The starting design is a nanobody modelled against a helical face of a bacterial polymerase nucleotidyl transferase domain-containing protein, which it meets with all three CDR loops and a little framework. Every structure and binding effect described here is computed rather than measured.

Target sequence: MSVSQIKTKIKKQELFLKSEFRVKKIGVFGSYSRNEQKKRSDIDILVEFSEEPGLFKFLALEEFLSQILNAKVDLVMKSALKPHIGKMILKEVNYI

Starting nanobody: EVQLVESGGGLVQAGGSLRLSCVASGITLDGKWMAWYRQPPGNERDWVATIGKNIILYADSVKGRFTVSRDNAKNTLYLQMNSLEPEDTATYYCWDFKNEIWGQGTLVTVSS

In silico complex, binder last:
Amino acid sequence: MSVSQIKTKIKKQELFLKSEFRVKKIGVFGSYSRNEQKKRSDIDILVEFSEEPGLFKFLALEEFLSQILNAKVDLVMKSALKPHIGKMILKEVNYI
Amino acid sequence: EVQLVESGGGLVQAGGSLRLSCVASGITLDGKWMAWYRQPPGNERDWVATIGKNIILYADSVKGRFTVSRDNAKNTLYLQMNSLEPEDTATYYCWDFKNEIWGQGTLVTVSS
């Protein structure tokens, strides 16, 4: 699955993600963003919320994305990024 | 081929109850993200409730009155509707997020 296909699938869920999970911005980073993904590579997703969820709802969103993308999703909140690593991720993130 | 077939709609008086069914074929519902939507006459389709693997979410307008459940053995999604009000009048649809499939809908009419 290409980064373009990932973006398309998530884009189709934009209204649901905004209304139900308060997603403000969402993007792909990591190996998929660099076109270095391998067979069965995890999909790294960066998310920013207008209203941050509790842990249970955050994990539910991760599982939802895994299901629609048919792959393991590693969901990372922008607000949880450490400064050094966060700068690298924000440089490469491909927002939807 | 994935198909969703809703049933159980009908005419009911305000304060009454109905249970809607959505029978799935071509997929197994266990663990799948599914939703109920409704379209009131002459209006846009509104979200009602969503069931995921470990979570159920309800619109504020139906919270406490409607209950979503899933019977994996019958491959069926349910919407139990209690304390029905005239504003609940709509065609009700089930929705499969992954396959992007709607059912054909079932009409619920709530009379005063």
């Amino acid at each position: 699955m290409s980064v373009s296909q990932i973006k398309t699938k998530i884009k189709k869920q934009e209204l649901f993600l905004k209304s139900e999970f308060r997603v403000k911005k969402i993007g792909v980073f990591g190996s998929y963003s660099r076109n270095e993904q391998k067979k069965r590579s995890d999909i790294d997703i960066l998310v920013e919320f207008s209203e941050e969820p509790g842990l249970f709802k955050f994990l539910a969103l991760e599982e939802f994305l895994s299901q629609i993308l048919n792959a393991k999703v590693d969901l990372v909140m922008k607000s949880a990024l450490k400064p050094h690593i966060g700068k690298m991720i924000l440089k490469e993130v491909n927002y939807i | 081929e994935v198909q969703l077939v809703e049933s159980g709609g009908g005419l009911v008086q305000a304060g009454g109850s109905l249970r809607l069914s959505c029978v799935a074929s071509g997929i197994t519902l266990d663990g799948k993200w599914m939703a109920w939507y409704r379209q009131p006459p002459g209006n846009e389709r509104d979200w009602v409730a969503t069931i995921g693997k470990n979570i159920i979410l309800y619109a504020d307008s139906v919270k406490g009155r409607f209950t979503v459940s899933r019977d994996n053995a019958k491959n069926t999604l349910y919407l139990q509707m209690n304390s029905l009000e005239p504003e609940d009048t709509a065609t009700y649809y089930c929705w499969d997020f992954k396959n992007e499939i709607w059912g054909q809908g079932t009409l619920v009419t709530v009379s005063s």

Numbering runs sequentially along each chain and follows no antibody scheme. The nanobody's Trp33, in CDR1, lies against the target's Phe16, Phe21, Ala60, Phe64 and Gln67. CDR2 reaches the target's Phe16, Phe56, Ala60 and Glu63, while CDR3 meets its Lys12, Phe16, Phe64 and Gln67. Framework Trp47 rests on target Glu20. Each round makes substitutions in the nanobody, always starting from the best design so far.

Round 1 changes Gly31 to Asn, Ile55 to Leu and Phe97 to Met. Gly31 in CDR1 makes a backbone hydrogen bond to target Gln67, Ile55 in CDR2 lies against target Phe56 and Ala60, and Phe97 in CDR3 meets target Phe16 and Phe64. How does the combination fare?

Prediction: It is deleterious, and the starting design stays. The variant cannot be placed reliably on the target, so there are no new contacts to read, and the loss cannot be assigned to one substitution.

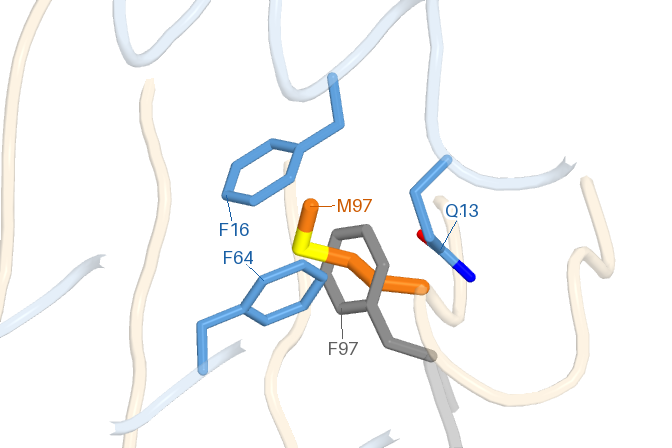
Phe97 to Met beside target Gln13, Phe16 and Phe64, with the old side chain in gray, the new one in orange and target residues in blue. In every panel, a dashed line is a polar contact in that particular model; the text goes by what most predictions agree on, which may be fewer bonds.

Round 2 changes only Phe97 to Ile. What happens when a branched hydrocarbon replaces the ring lying against target Phe16 and Phe64?

Prediction: The variant comes out behind the starting design, with no dependable binding arrangement. Isoleucine is still hydrophobic, which suggests that the target's rings call for the reach and flat face of an aromatic partner.

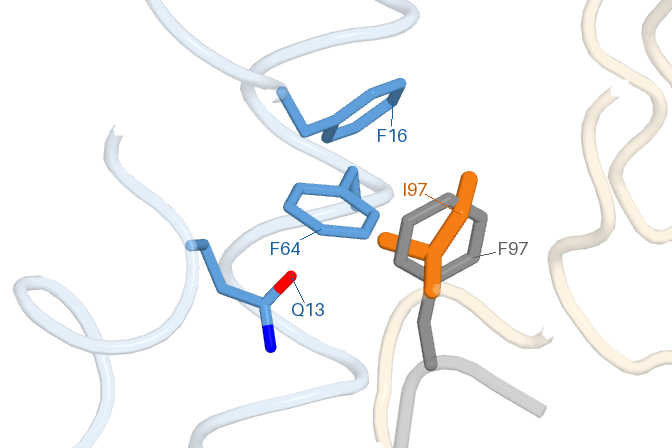
Phe97 to Ile, with target Gln13, Phe16 and Phe64.

Round 3 pairs Gly31 to Arg with Leu57 to Val. Gly31 bonds to target Gln67 through its backbone, and Leu57 in CDR2 only grazes target Glu20 and Lys57. What does the pair do?

Prediction: It is expected to impair binding and is dropped. The model finds no convincing placement. A large side chain may fit poorly where glycine sat, but the shorter residue at position 57 could also be responsible.

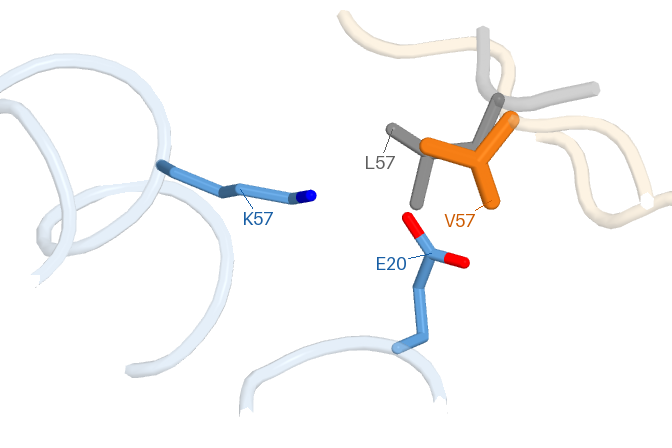
Leu57 to Val, with target Glu20 and Lys57.

Round 4 changes Lys98 to Gln in CDR3, where the lysine leans on target Gln67. How does a neutral amide compare with the positive charge?

Prediction: The substitution is beneficial and is carried forward. Gln98 still lies against target Gln67 and adds a hydrogen bond to its backbone. An amide can both donate and accept hydrogen bonds, and this extra anchor probably explains the gain.

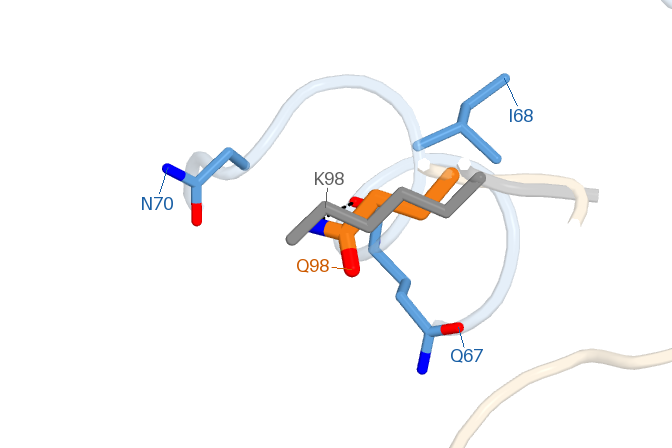
Lys98 to Gln, with target Gln67, Ile68 and Asn70.

Round 5 combines Trp33 to Phe with Gln98 to Glu. Trp33 spans target Phe16, Phe21, Ala60, Phe64 and Gln67 and hydrogen-bonds to target Glu63, while Gln98 holds the backbone of target Gln67. What follows from swapping each for a close relative?

Prediction: The variant falls behind the best design so far. Phe33 touches target Glu63, Phe64 and Gln67 and keeps its backbone bond to Gln67, but loses target Phe16, Phe21 and Ala60 and the hydrogen bond to Glu63. Glu98 merely brushes target Gln67, and the nanobody's Lys53 leaves target Glu63. Both substitutions plausibly cost something: phenylalanine is smaller and lacks the indole NH, and charged glutamate cannot donate a side-chain hydrogen bond.

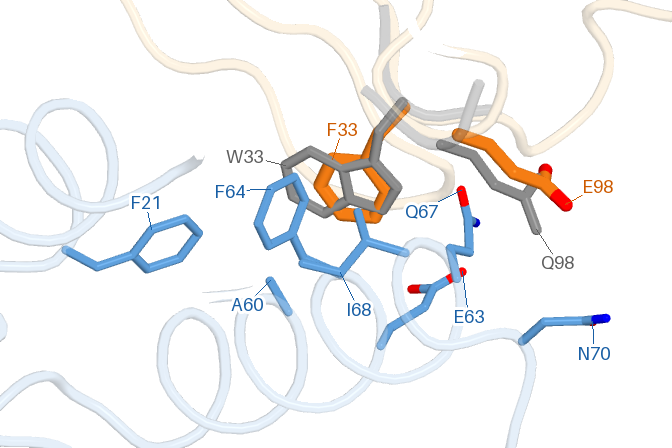
Trp33 to Phe and Gln98 to Glu, with target residues including Phe21, Ala60, Glu63, Phe64 and Gln67.

Round 6 makes two CDR3 substitutions, Trp95 to Gln and Glu100 to Asp. Trp95 has only a glancing contact with target Gln13, and Glu100 forms a salt bridge with target Lys12. Which way does this go?

Prediction: The pair is strongly deleterious and is discarded. No reliable complex emerges. The shorter aspartate may reach the lysine less well, or Trp95 may support the loop's shape, but the two effects are not separated.

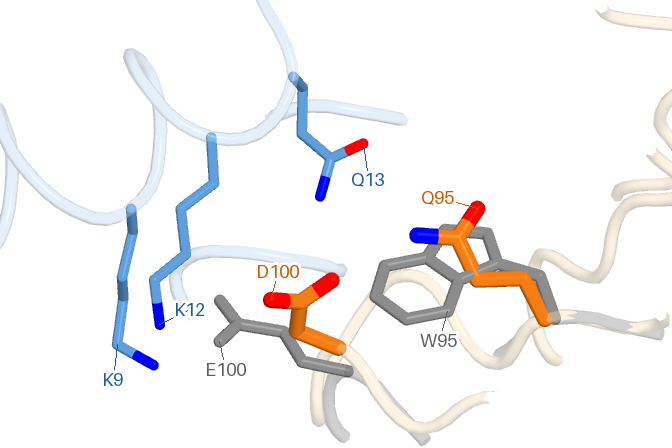
Glu100 to Asp and Trp95 to Gln, with target Lys9, Lys12 and Gln13.

Round 7 changes Leu57 to Glu, Tyr58 to Lys and Phe97 to Asp. Leu57 skims target Glu20, Phe21 and Lys57, Tyr58 has no consistent partner on the target, and Phe97 now meets target Gln13, Phe16 and Phe64. What do the added charges do?

Prediction: They are expected to impair binding and are not kept. The nanobody docks differently, with Asp97 against target Gly54 and Phe56 and hydrogen-bonded to the backbone of target Leu55, Phe56 and Lys57. The new Glu57 and Lys58 make no lasting contact. A carboxylate probably suits the original aromatic patch poorly, and the new bonds elsewhere do not appear to compensate.

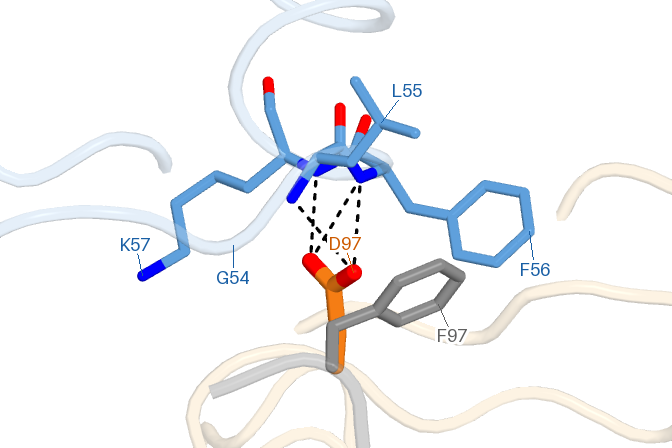
Phe97 to Asp, with the old binder laid onto the new pose beside target Gly54, Leu55, Phe56 and Lys57.

Round 8 tries Ile55 to Leu alone. What comes of moving the branch point of the side chain that rests on target Phe56 and Ala60?

Prediction: The substitution is neutral, and Ile55 stays. Leu55 keeps both contacts and reaches target Phe21, while the nanobody's Lys53 loses touch with target Glu63, so gain and loss may cancel. This hints that the other substitutions mattered more in round 1.

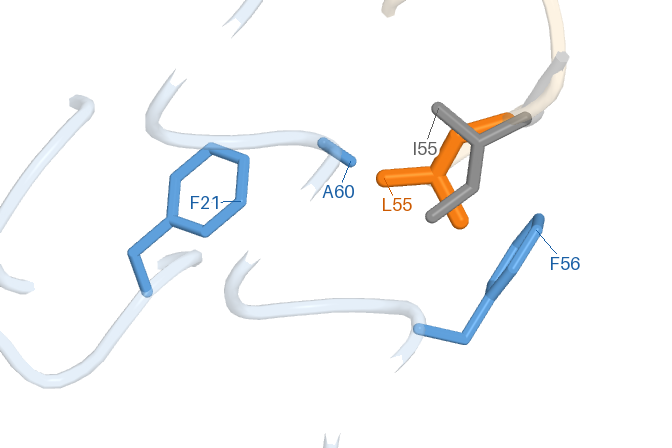
Ile55 to Leu, with target Phe21, Phe56 and Ala60.

Round 9 changes Lys53 to Arg, Phe97 to Tyr and Glu100 to Gln. Lys53 in CDR2 touches target Glu63, Phe97 lies on target Gln13, Phe16 and Phe64, and Glu100 pairs with the charge of target Lys12. How does this set compare?

Prediction: It comes out ahead, and all three substitutions are carried forward. Arg53 forms a salt bridge with target Glu63, Tyr97 keeps a ring against target Phe16 and Phe64, and Gln100 touches target Lys12 without the former salt bridge. Arginine's long reach and broad charged group may suit the glutamate, though the credit belongs to the set as a whole.

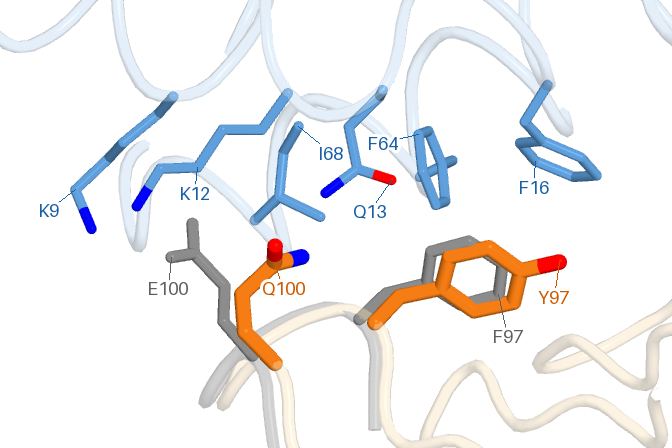
Phe97 to Tyr and Glu100 to Gln, with target residues including Lys12, Gln13, Phe16 and Phe64.

Round 10 brings Thr50 to Leu, Leu57 to Gly and Tyr97 to Lys. Thr50 in CDR2 touches target Phe16, Leu57 now rests on target Phe21, and Tyr97 covers target Phe16 and Phe64. What is the effect?

Prediction: The variant lands far behind the best design so far and has no trustworthy placement. A charge against the target's rings is a plausible cause, as are crowding at position 50 and the missing side chain at 57.

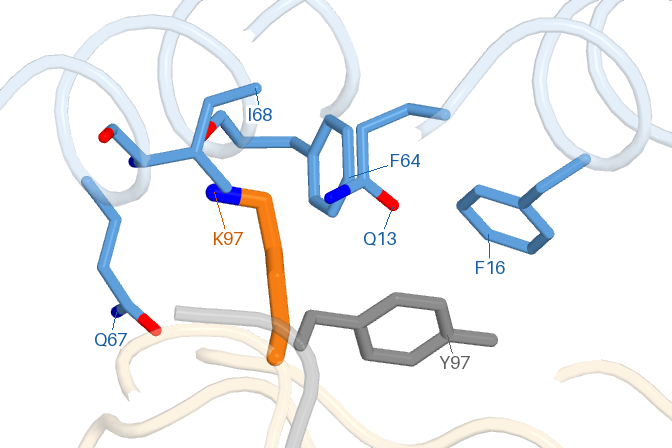
Tyr97 to Lys, with the variant laid onto the earlier design's pose near target Gln13, Phe16 and Phe64.

Round 11 changes Thr50 to Phe, Arg53 to Gly and Tyr97 to Thr. Thr50 and Tyr97 share target Phe16, Tyr97 also meets target Phe64, and Arg53 bridges to target Glu63. What results from this rearrangement?

Prediction: Modelled binding is severely impaired, and the set is dropped. The model cannot settle on a complex. Glycine cannot make the salt bridge and threonine offers no ring, losses that a phenylalanine at position 50 apparently does not repair and might worsen.

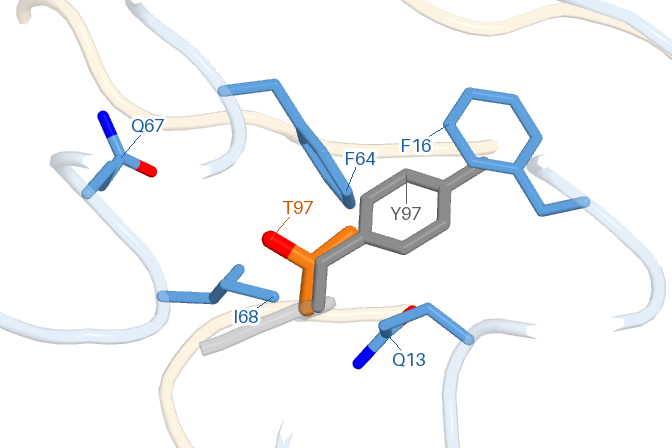
Tyr97 to Thr, with the variant laid onto the earlier design's pose near target Gln13, Phe16 and Phe64.

Round 12 changes Trp33 to Ile alone. How does a compact hydrophobic residue do in place of the indole that covers target Phe16, Phe21, Ala60, Phe64 and Gln67 and bonds to target Glu63?

Prediction: It is strongly deleterious, so Trp33 stays. The variant has no credible docking, and here one substitution is responsible. Together with round 5, this suggests that the site needs tryptophan's breadth, and perhaps its hydrogen-bond donor too.

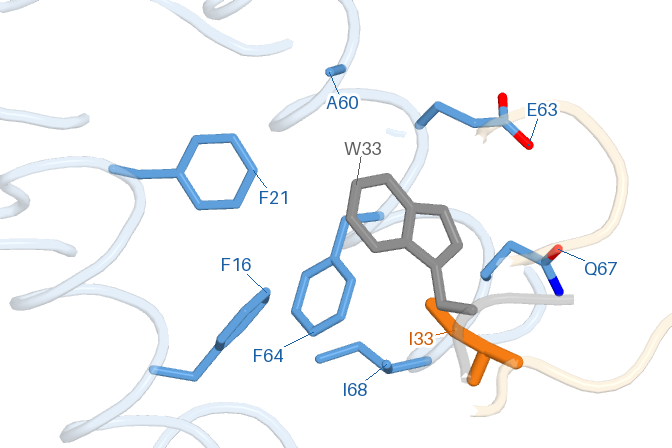
Trp33 to Ile, with target residues including Phe16, Phe21, Ala60, Glu63 and Phe64.

Round 13 combines Lys32 to Thr, Leu57 to Lys and Tyr97 to Glu. Lys32 in CDR1 just reaches target Gln67, Leu57 sits on target Phe21, and Tyr97 lies against target Phe16 and Phe64. Where does this variant land?

Prediction: It comes out far behind and is set aside. Its position on the target is uncertain. Putting charges where two side chains meet phenylalanines is probably costly, since charged groups give up water reluctantly, though no single cause is isolated.

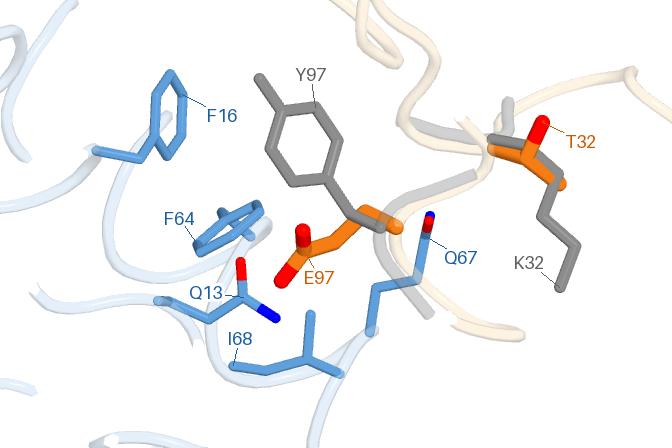
Tyr97 to Glu and Lys32 to Thr, with the variant laid onto the earlier design's pose near target Phe16, Phe64 and Gln67.

Round 14 changes Thr28 to Ser in CDR1 and Asn99 to Leu in CDR3. Neither original residue touches the target consistently. What does the pair do?

Prediction: It is expected to improve binding, and both substitutions join the best design so far. Ser28 and Leu99 also lack steady partners on the target, so their contacts do not explain the gain. An effect on loop shape is possible.

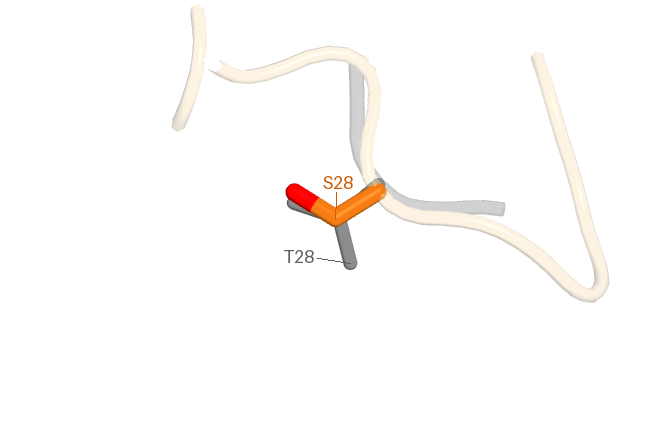
Thr28 to Ser, with no target residue close enough to be drawn.

Round 15 changes Gly31 to Lys, Trp33 to Gly and Ile55 to Thr. Gly31 bonds to target Gln67, Trp33 covers the patch around target Phe16, Phe21 and Phe64, and Ile55 meets target Phe56 and Ala60. How does the design respond?

Prediction: The set is strongly deleterious and is not kept. No reliable arrangement is found. Given round 12, removing the indole is a likely cause, although the other substitutions may contribute.

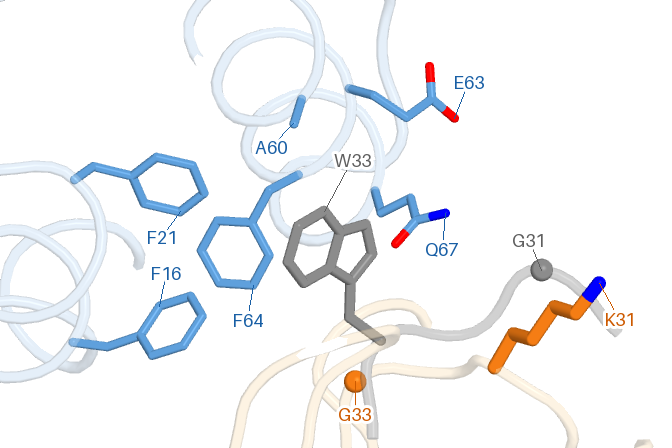
Trp33 to Gly and Gly31 to Lys, with target Phe16, Phe21, Ala60, Glu63, Phe64 and Gln67.

Round 16 changes Ile55 to Asn. What does a polar side chain of similar size do where isoleucine touches target Phe56 and Ala60?

Prediction: The variant comes out behind, and Ile55 stays. Asn55 keeps target Ala60 but loses target Phe56. Since leucine is neutral here, the position probably needs a hydrophobic surface against that ring more than one exact shape.

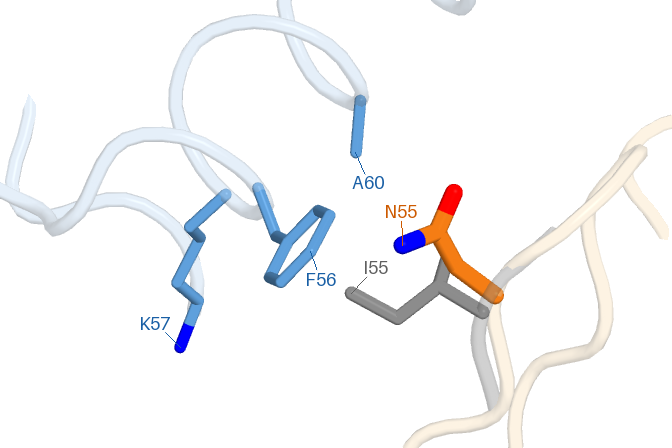
Ile55 to Asn, with target Phe56, Lys57 and Ala60.

The best design overall is the one from round 14, carrying Thr28 to Ser, Lys53 to Arg, Phe97 to Tyr, Lys98 to Gln, Asn99 to Leu and Glu100 to Gln. It comes out far ahead of the start in the prediction, with moderate confidence in its modelled interface. In that model, Tyr97 also makes a backbone hydrogen bond to target Gln13, and Gln98 also touches target Ile68.

Final nanobody: EVQLVESGGGLVQAGGSLRLSCVASGISLDGKWMAWYRQPPGNERDWVATIGRNIILYADSVKGRFTVSRDNAKNTLYLQMNSLEPEDTATYYCWDYQLQIWGQGTLVTVSS

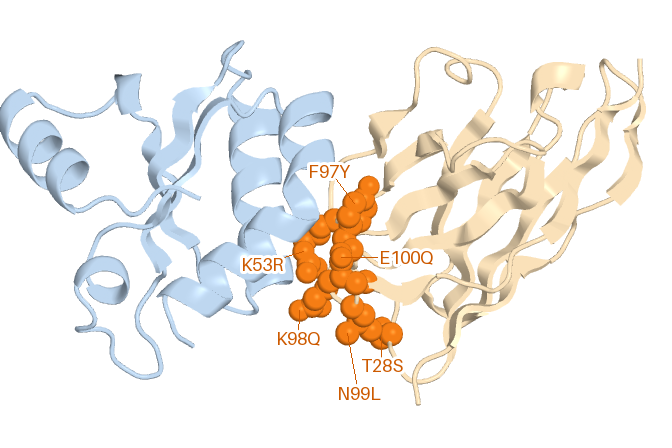
The whole final complex, with the target in pale blue, the binder in pale orange and the side chains that differ from the start as orange spheres.

What, then, does this target want from a binder? The predictions favor aromatic cover for its Phe16, Phe21 and Phe64: tryptophan at nanobody position 33 above all, with tyrosine or phenylalanine at 97. They favor isoleucine or leucine at 55 against target Phe56 and Ala60, and glutamine at 98 to bond with the backbone of target Gln67. Arginine at 53, paired with target Glu63, is favored as part of a combination, as are the nanobody's Gln100, Ser28 and Leu99. The predictions argue against shrinking position 33, removing the ring at 97 or making 55 polar. Replacing the nanobody's Gly31, Thr50, Leu57 or Trp95 also calls for caution, though each is changed only alongside other substitutions.